W78 of the target, a YchJ family protein from Corallincola, sits on a strand among fellow aromatics F44, F99 and F103. Facing it is the first helix of a 64-residue minibinder.

Target sequence: MDNTSVSCPCGSSNAYSECCGVYHCGQALAPTCEALMRSRFCAFVKHDGNYLYATHHPDFRGTDTAADFVASARETQWLRLQVLASQGGALDNDGWVRFKAWFMQQGKVYVHEEHSQFTRLEQRWVYTQGDFAPAAVVNMGRNDPCLCGSGKKFKKCCG

Starting binder: DEEIEEQVIKLKPLEDFMGLDGLEKFLDKLSKDPEESSKWFDKKHISEVIERVREWIRRLRRRR

Modelled complex:
Amino acid sequence: MDNTSVSCPCGSSNAYSECCGVYHCGQALAPTCEALMRSRFCAFVKHDGNYLYATHHPDFRGTDTAADFVASARETQWLRLQVLASQGGALDNDGWVRFKAWFMQQGKVYVHEEHSQFTRLEQRWVYTQGDFAPAAVVNMGRNDPCLCGSGKKFKKCCG
Amino acid sequence: DEEIEEQVIKLKPLEDFMGLDGLEKFLDKLSKDPEESSKWFDKKHISEVIERVREWIRRLRRRR
Repeated sequence: MDNTSVSCPCGSSNAYSECCGVYHCGQALAPTCEALMRSRFCAFVKHDGNYLYATHHPDFRGTDTAADFVASARETQWLRLQVLASQGGALDNDGWVRFKAWFMQQGKVYVHEEHSQFTRLEQRWVYTQGDFAPAAVVNMGRNDPCLCGSGKKFKKCCG
Repeated sequence: DEEIEEQVIKLKPLEDFMGLDGLEKFLDKLSKDPEESSKWFDKKHISEVIERVREWIRRLRRRR
């Protein structure tokens, strides 16, 4: 029953190698801002700070470095993404995504909600900035199904 | 102190998604808007949470 591969963490139900992995390895550029956003979430899950750096608009990074993104990403365990709405397709130059993302810090689960803005820089979508509400605490039971979708109990997986 | 730590954790997604520069700019905005900052933190802890996160950012930048 447990399969240690392959579902994309972005929640698309596709295999990672055929979904966000295509963008992470450079085989293709994300064609929509939602695809970019999903690929950045997967990069958070996989702690791929170089991808996060490369897909953040340079004018919004200030003096941040790729190493800063790597270090920050490693401190947070991201569990699940739920895209609520989006706009910004293959022919658009600006877009947005509204989403919820669950993360764990110090043994507690939180949910972050953001309205993220994206733009096309040359030929590629990049993240610019977002509007946020404060993350809320989520009460997880130890025996609840894990948010990551593994099929394991929370305590035996991400807990 | 744990109350302050929990409030600081609520800013962690901003650090991750927007980076240190984006987080710092957000904190500057909050520090100038008491009504907005009260949506994020307990009023009695607002200044301390903001300054703790600012010092964290300064510390990380000095390590570069």

All structures and outcomes here are computed rather than measured, so real binding may differ. Each mutant is compared with the parent, the best design so far. Mutations always refer to the binder.

What does D1N/I9V do, given that D1 has no steady partner and I9, in helix 1, rests against target F103, Q105, Q106 and Y110?

Prediction: The pair is neutral, and the parent stays. N1 remains free, while the smaller valine loses only Q106, probably keeping the aromatic contacts that matter most.

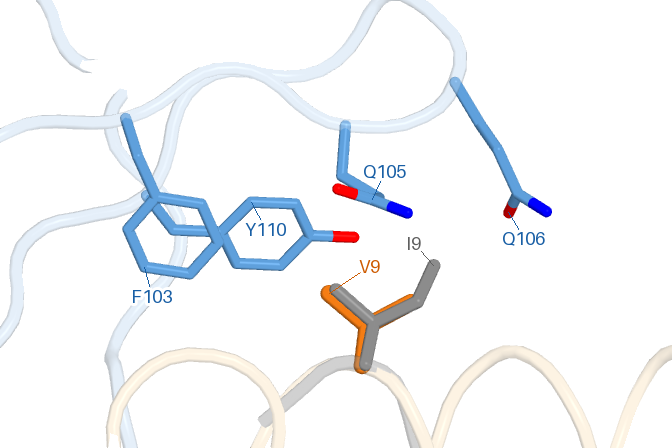
I9V beside target F103, Q105, Q106 and Y110, with the old side chain gray, the new one orange and target residues blue. Dashes in these pictures mark polar contacts in a single prediction; the description keeps to bonds found in a majority of the models.

Later in helix 1, F17 meets target F44, W78 and F99 and hydrogen-bonds through its backbone to R40, while M18 touches target Y127 and F132. How does F17M/M18Y fare?

Prediction: It underperforms badly in silico, with no reliable placement on the target. Losing one ring may empty an aromatic pocket, or adding the other may crowd the interface.

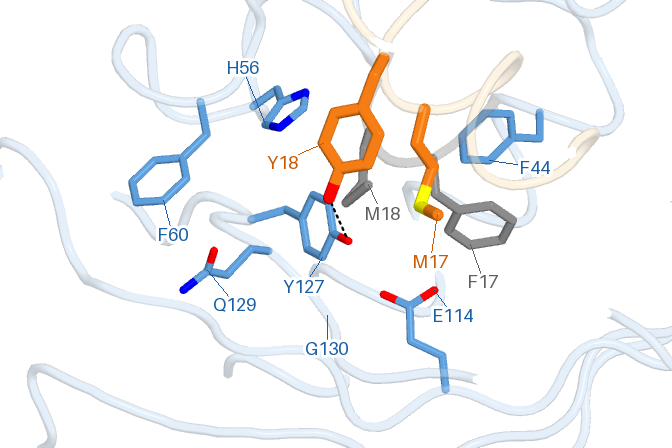
F17M/M18Y among target F44, H56, F60 and Y127.

What about L14S/F17T, which changes that same phenylalanine along with a leucine lying against target F132?

Prediction: Computed affinity is far lower, and the binding geometry is again uncertain. Small polar side chains probably cannot cover this hydrophobic surface.

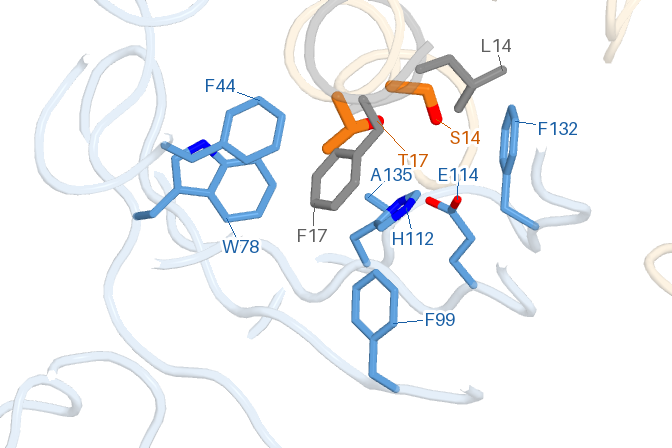
L14S/F17T near target F44, W78, F99 and F132.

Binder D16 nestles against target F44 and W78 and hydrogen-bonds to T76 and W78. What happens with D16Q?

Prediction: The mutant underperforms in silico. Glutamine still touches both rings but bonds to the backbone of target S72 instead, suggesting that the original hydrogen bonds are worth more.

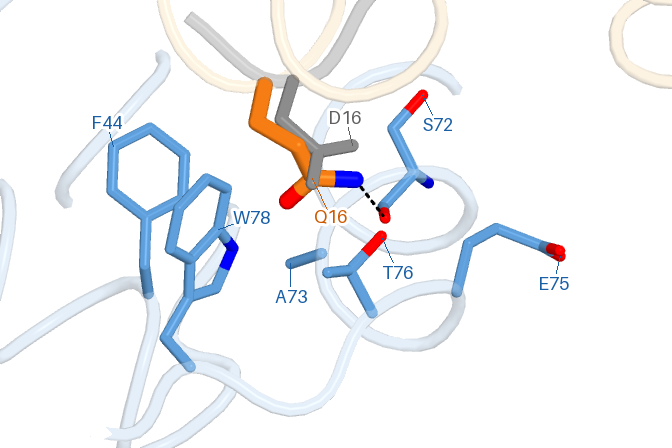
D16Q with target F44, S72, T76 and W78.

And D16L/R61S, which puts leucine there and replaces a helix 4 arginine that grazes target T63 and D64?

Prediction: Modelled affinity is lower, with no dependable pose. Leucine's side chain cannot hydrogen-bond, a plausible cause, although R61S may contribute.

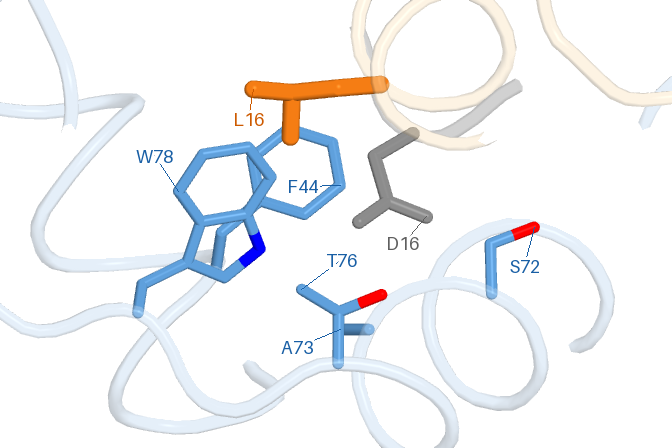
D16L beside target F44, T76 and W78.

D16E/L20V lengthens the acid and shortens L20, which lies against target D68 from helix 2 and makes a backbone hydrogen bond to D64. What follows?

Prediction: Little changes, so the parent is retained. E16 preserves the bonds to target T76 and W78, which may explain the tolerance. V20 keeps the backbone bond but leaves D68.

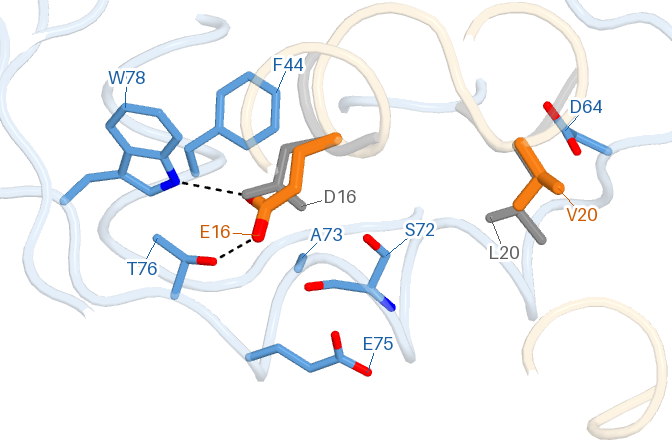
D16E/L20V with target F44, D64, T76 and W78.

P13 sits within helix 1, against target W78, F103 and H112. What does P13V/D16Q do?

Prediction: It outperforms in silico and becomes the parent. V13 touches target W78 and F103, and Q16 now bonds to T76 and W78. Since D16Q alone is deleterious, valine makes the difference here, perhaps because removing proline lets the helix position glutamine better.

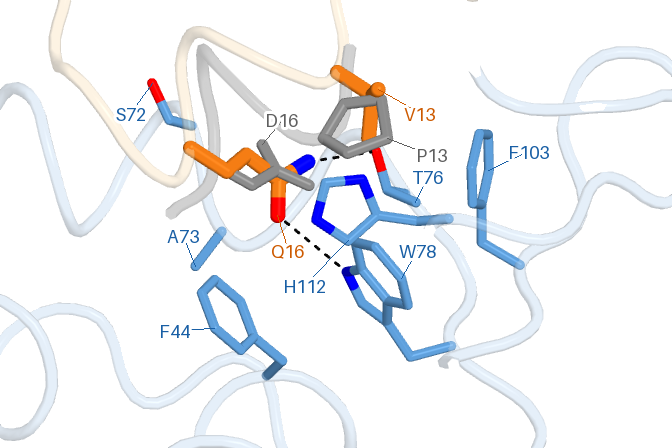
P13V/D16Q facing target T76, W78, F103 and H112.

Binder K12 now only brushes target Q105. Does K12Q matter?

Prediction: The mutation is neutral and is not kept. Q12 finds no lasting partner, as might be expected at a peripheral position.

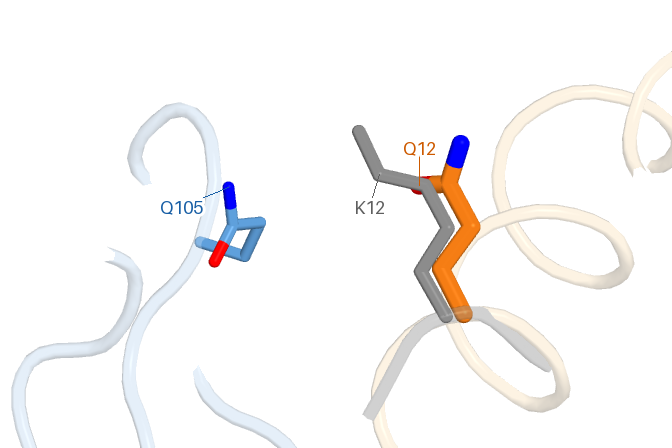
K12Q near target Q105.

E15, in helix 1, hydrogen-bonds to target S72. How does E15A compare?

Prediction: Expected affinity is higher, and the mutation is carried forward. Alanine hardly reaches S72, but binder Q16 settles against target W78 and binder L20 against target D68. A small, helix-friendly residue may let its neighbors seat better.

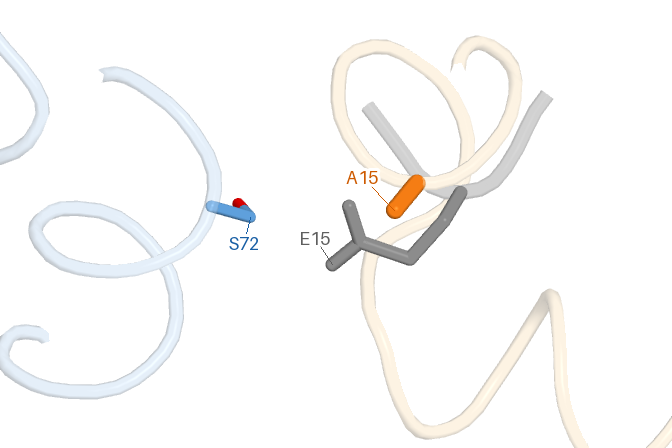
E15A next to target S72.

K10 touches target Y110 and A135, bonding to the latter's backbone, while W56 in helix 4 contacts and hydrogen-bonds to target E75. What comes of K10A/W56F?

Prediction: It is about level with the parent, which stays. A10 and F56 still touch target A135 and E75 respectively, without the hydrogen bonds. New contacts, including binder F17 with target F132, may compensate.

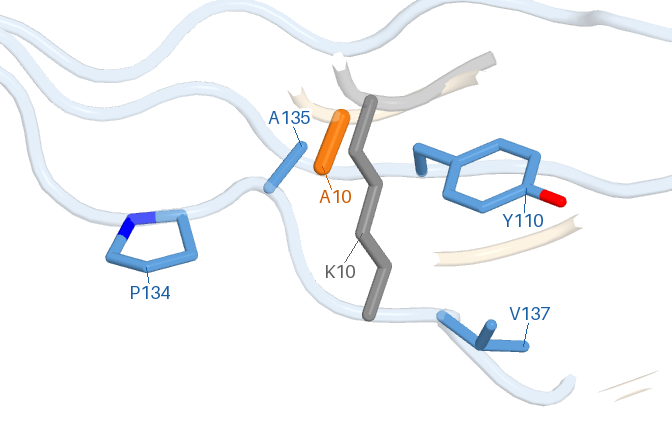
K10A near target Y110, A135 and V137.

What if the same lysine becomes arginine in K10R/G19K, which also replaces a loop glycine skimming target D64 and F69?

Prediction: The pair is deleterious in silico. R10 keeps its bond to target A135, and K19 reaches target H56, D64 and F69, but binder Q16 loses its bonds to T76 and W78. A bulkier loop may shift the helix, though neither mutation is tested alone.

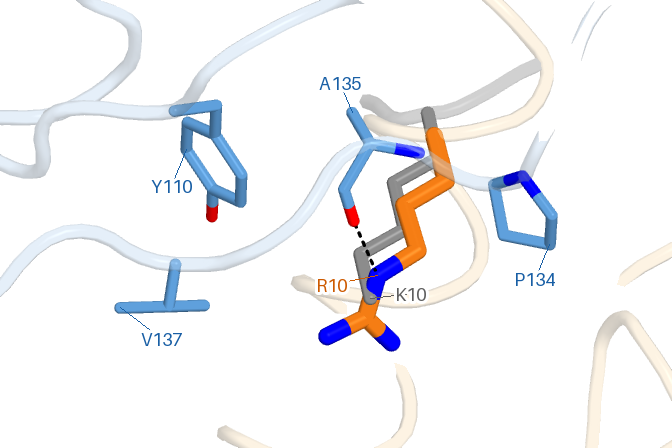
K10R near target Y110, P134 and A135.

Neither S31 in helix 2 nor I46 in helix 4 has steady contact with the target. What does S31A/I46K bring?

Prediction: Computed affinity rises, making this the parent. Both positions remain off the interface, and binder Q16 even loses its bond to target T76. The contacts do not explain the gain.

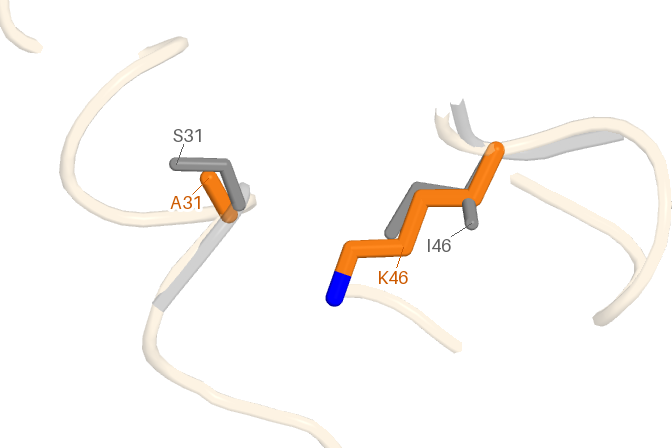
S31A/I46K, with no target residue close enough to draw.

D21, early in helix 2, lies against target G62 and hydrogen-bonds to T63 and, through its backbone, D64. How is D21L received?

Prediction: It is strongly deleterious in silico, and no trustworthy pose emerges. Leucine probably suits this polar loop poorly, having no side-chain oxygen to accept a hydrogen bond.

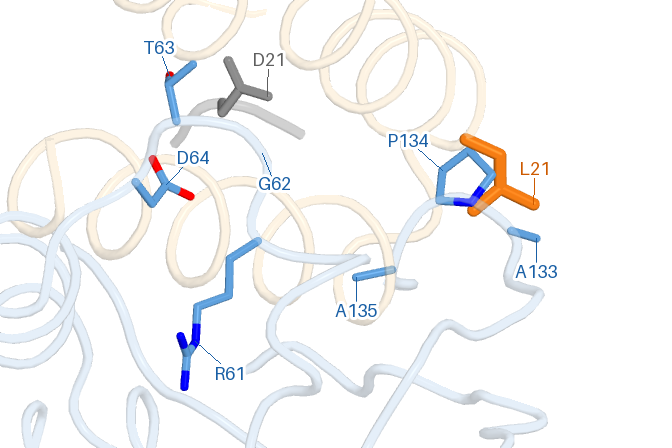
D21L laid onto the parent's pose, near target G62, T63 and D64.

K10A/R63Q again trims the lysine touching target Y110 and A135, and replaces a helix 4 arginine close to target R74. What is the result?

Prediction: The mutant outperforms in silico and takes over as parent. A10 and Q63 only graze target A135 and R74, while binder Q16 regains its bond to target T76. Relief of repulsion between the arginines is plausible, but R63Q is never isolated.

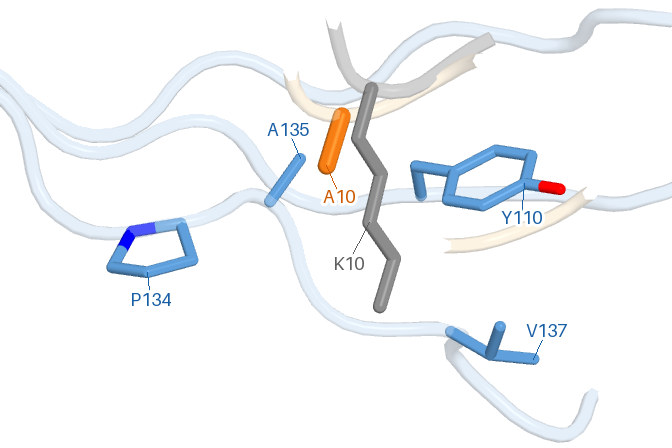
K10A alongside target Y110, P134 and A135.

Does D1N/I57V, at the binder's N-terminus and in helix 4, change anything when neither residue steadily touches the target?

Prediction: It is neutral, leaving the parent in place. Both replacements are conservative and stay clear of the interface, which probably explains why.

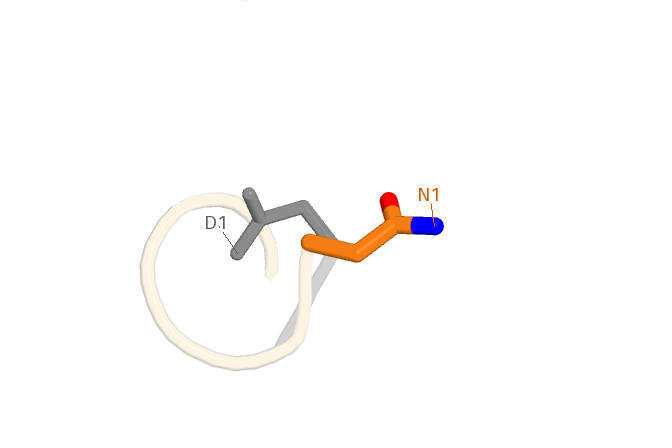
D1N, with no target residue within drawing range.

L14 leans on target F132, and A15 just reaches target S72. What happens when both grow in L14W/A15H?

Prediction: Modelled affinity falls sharply. W14 adds target H112 and H15 bonds to target S72, but binder I9 loses target F103 and Q106. The larger rings may lever the rest of helix 1 out of position.

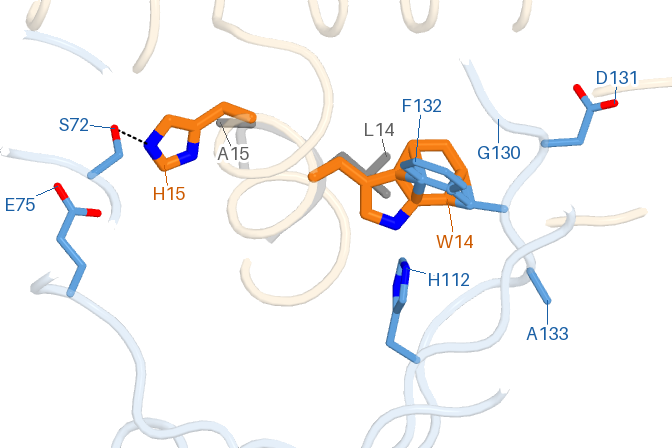
L14W/A15H with target S72, H112 and F132.

Q7 has no steady partner, whereas Q16 touches target F44, S72, A73 and W78 and bonds to T76 and W78. How does Q7E/Q16P do?

Prediction: It underperforms in silico. E7 stays free, and P16 loses both hydrogen bonds and the W78 contact. That loss, perhaps with helix distortion from proline, is the likely cost.

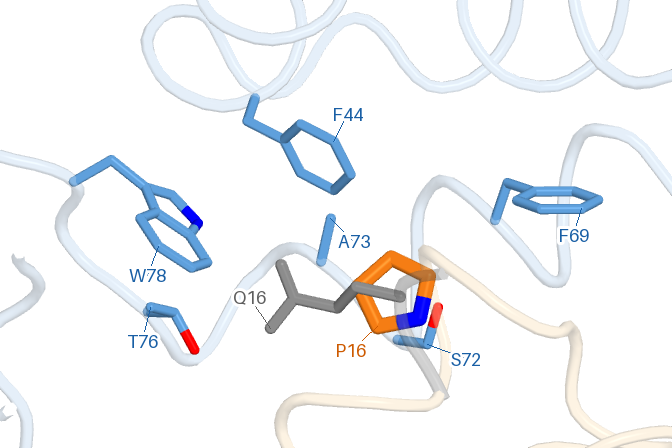
Q16P among target F44, S72, T76 and W78.

E6 forms a salt bridge with target K108 and touches Y110 and V137, while L60 in helix 4 covers target A71 and S72. What about shortening both with E6D/L60A?

Prediction: Expected affinity is lower. D6 keeps its partners and adds a hydrogen bond to target Y110, but A60 scarcely reaches A71. Lost leucine packing or a shift in helix 1 could be responsible.

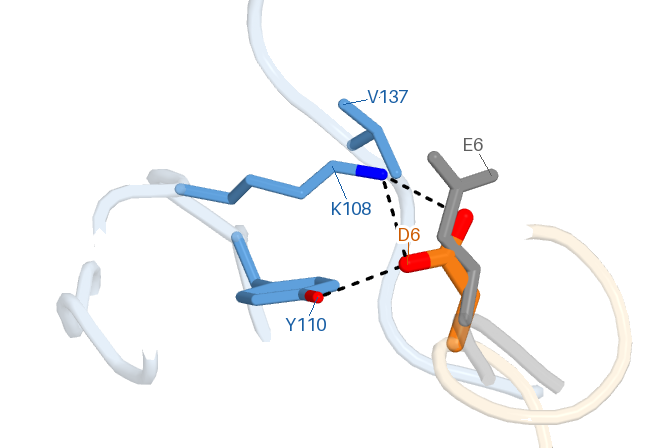
E6D with target K108, Y110 and V137.

The best design is therefore the K10A/R63Q mutant, which inherits P13V, E15A, D16Q, S31A and I46K. It far outperforms the starting binder in silico, with a confidently predicted interface.

Final binder: DEEIEEQVIALKVLAQFMGLDGLEKFLDKLAKDPEESSKWFDKKHKSEVIERVREWIRRLRRQR

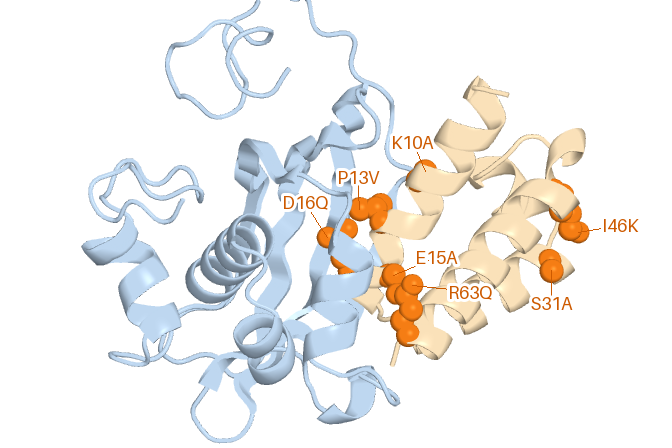
The final complex, with the target pale blue, the binder pale orange and side chains that differ from the start as orange spheres.

For this target, the predictions favor a hydrophobic face on helix 1. Binder I9 and V13 cover target F103, L14 and M18 meet target F132, and F17 lies among target F44, W78, H112 and F132. Position 16 does best with a polar side chain that hydrogen-bonds to target W78 and usually T76: aspartate or glutamate alongside P13, or glutamine alongside V13.

Around that core, the favored design pairs binder E2 and E6 with target K108, D21 with target T63, and R64 with target D64 and D68. Binder W40 adds hydrophobic cover at target F132, and L60 at target A71. Alanine suffices at positions 10 and 15, and an uncharged residue 63 appears to suit target R74.

The predictions argue against leucine at 21, and against leucine or proline at 16, though those two appear only with other mutations. They also disfavor, as pairs, small polar residues at 14 and 17, large rings at 14 and 15, F17M/M18Y, K10R/G19K and E6D/L60A. New contacts seem to be a poor trade when they unseat helix 1 from the target's aromatic surface.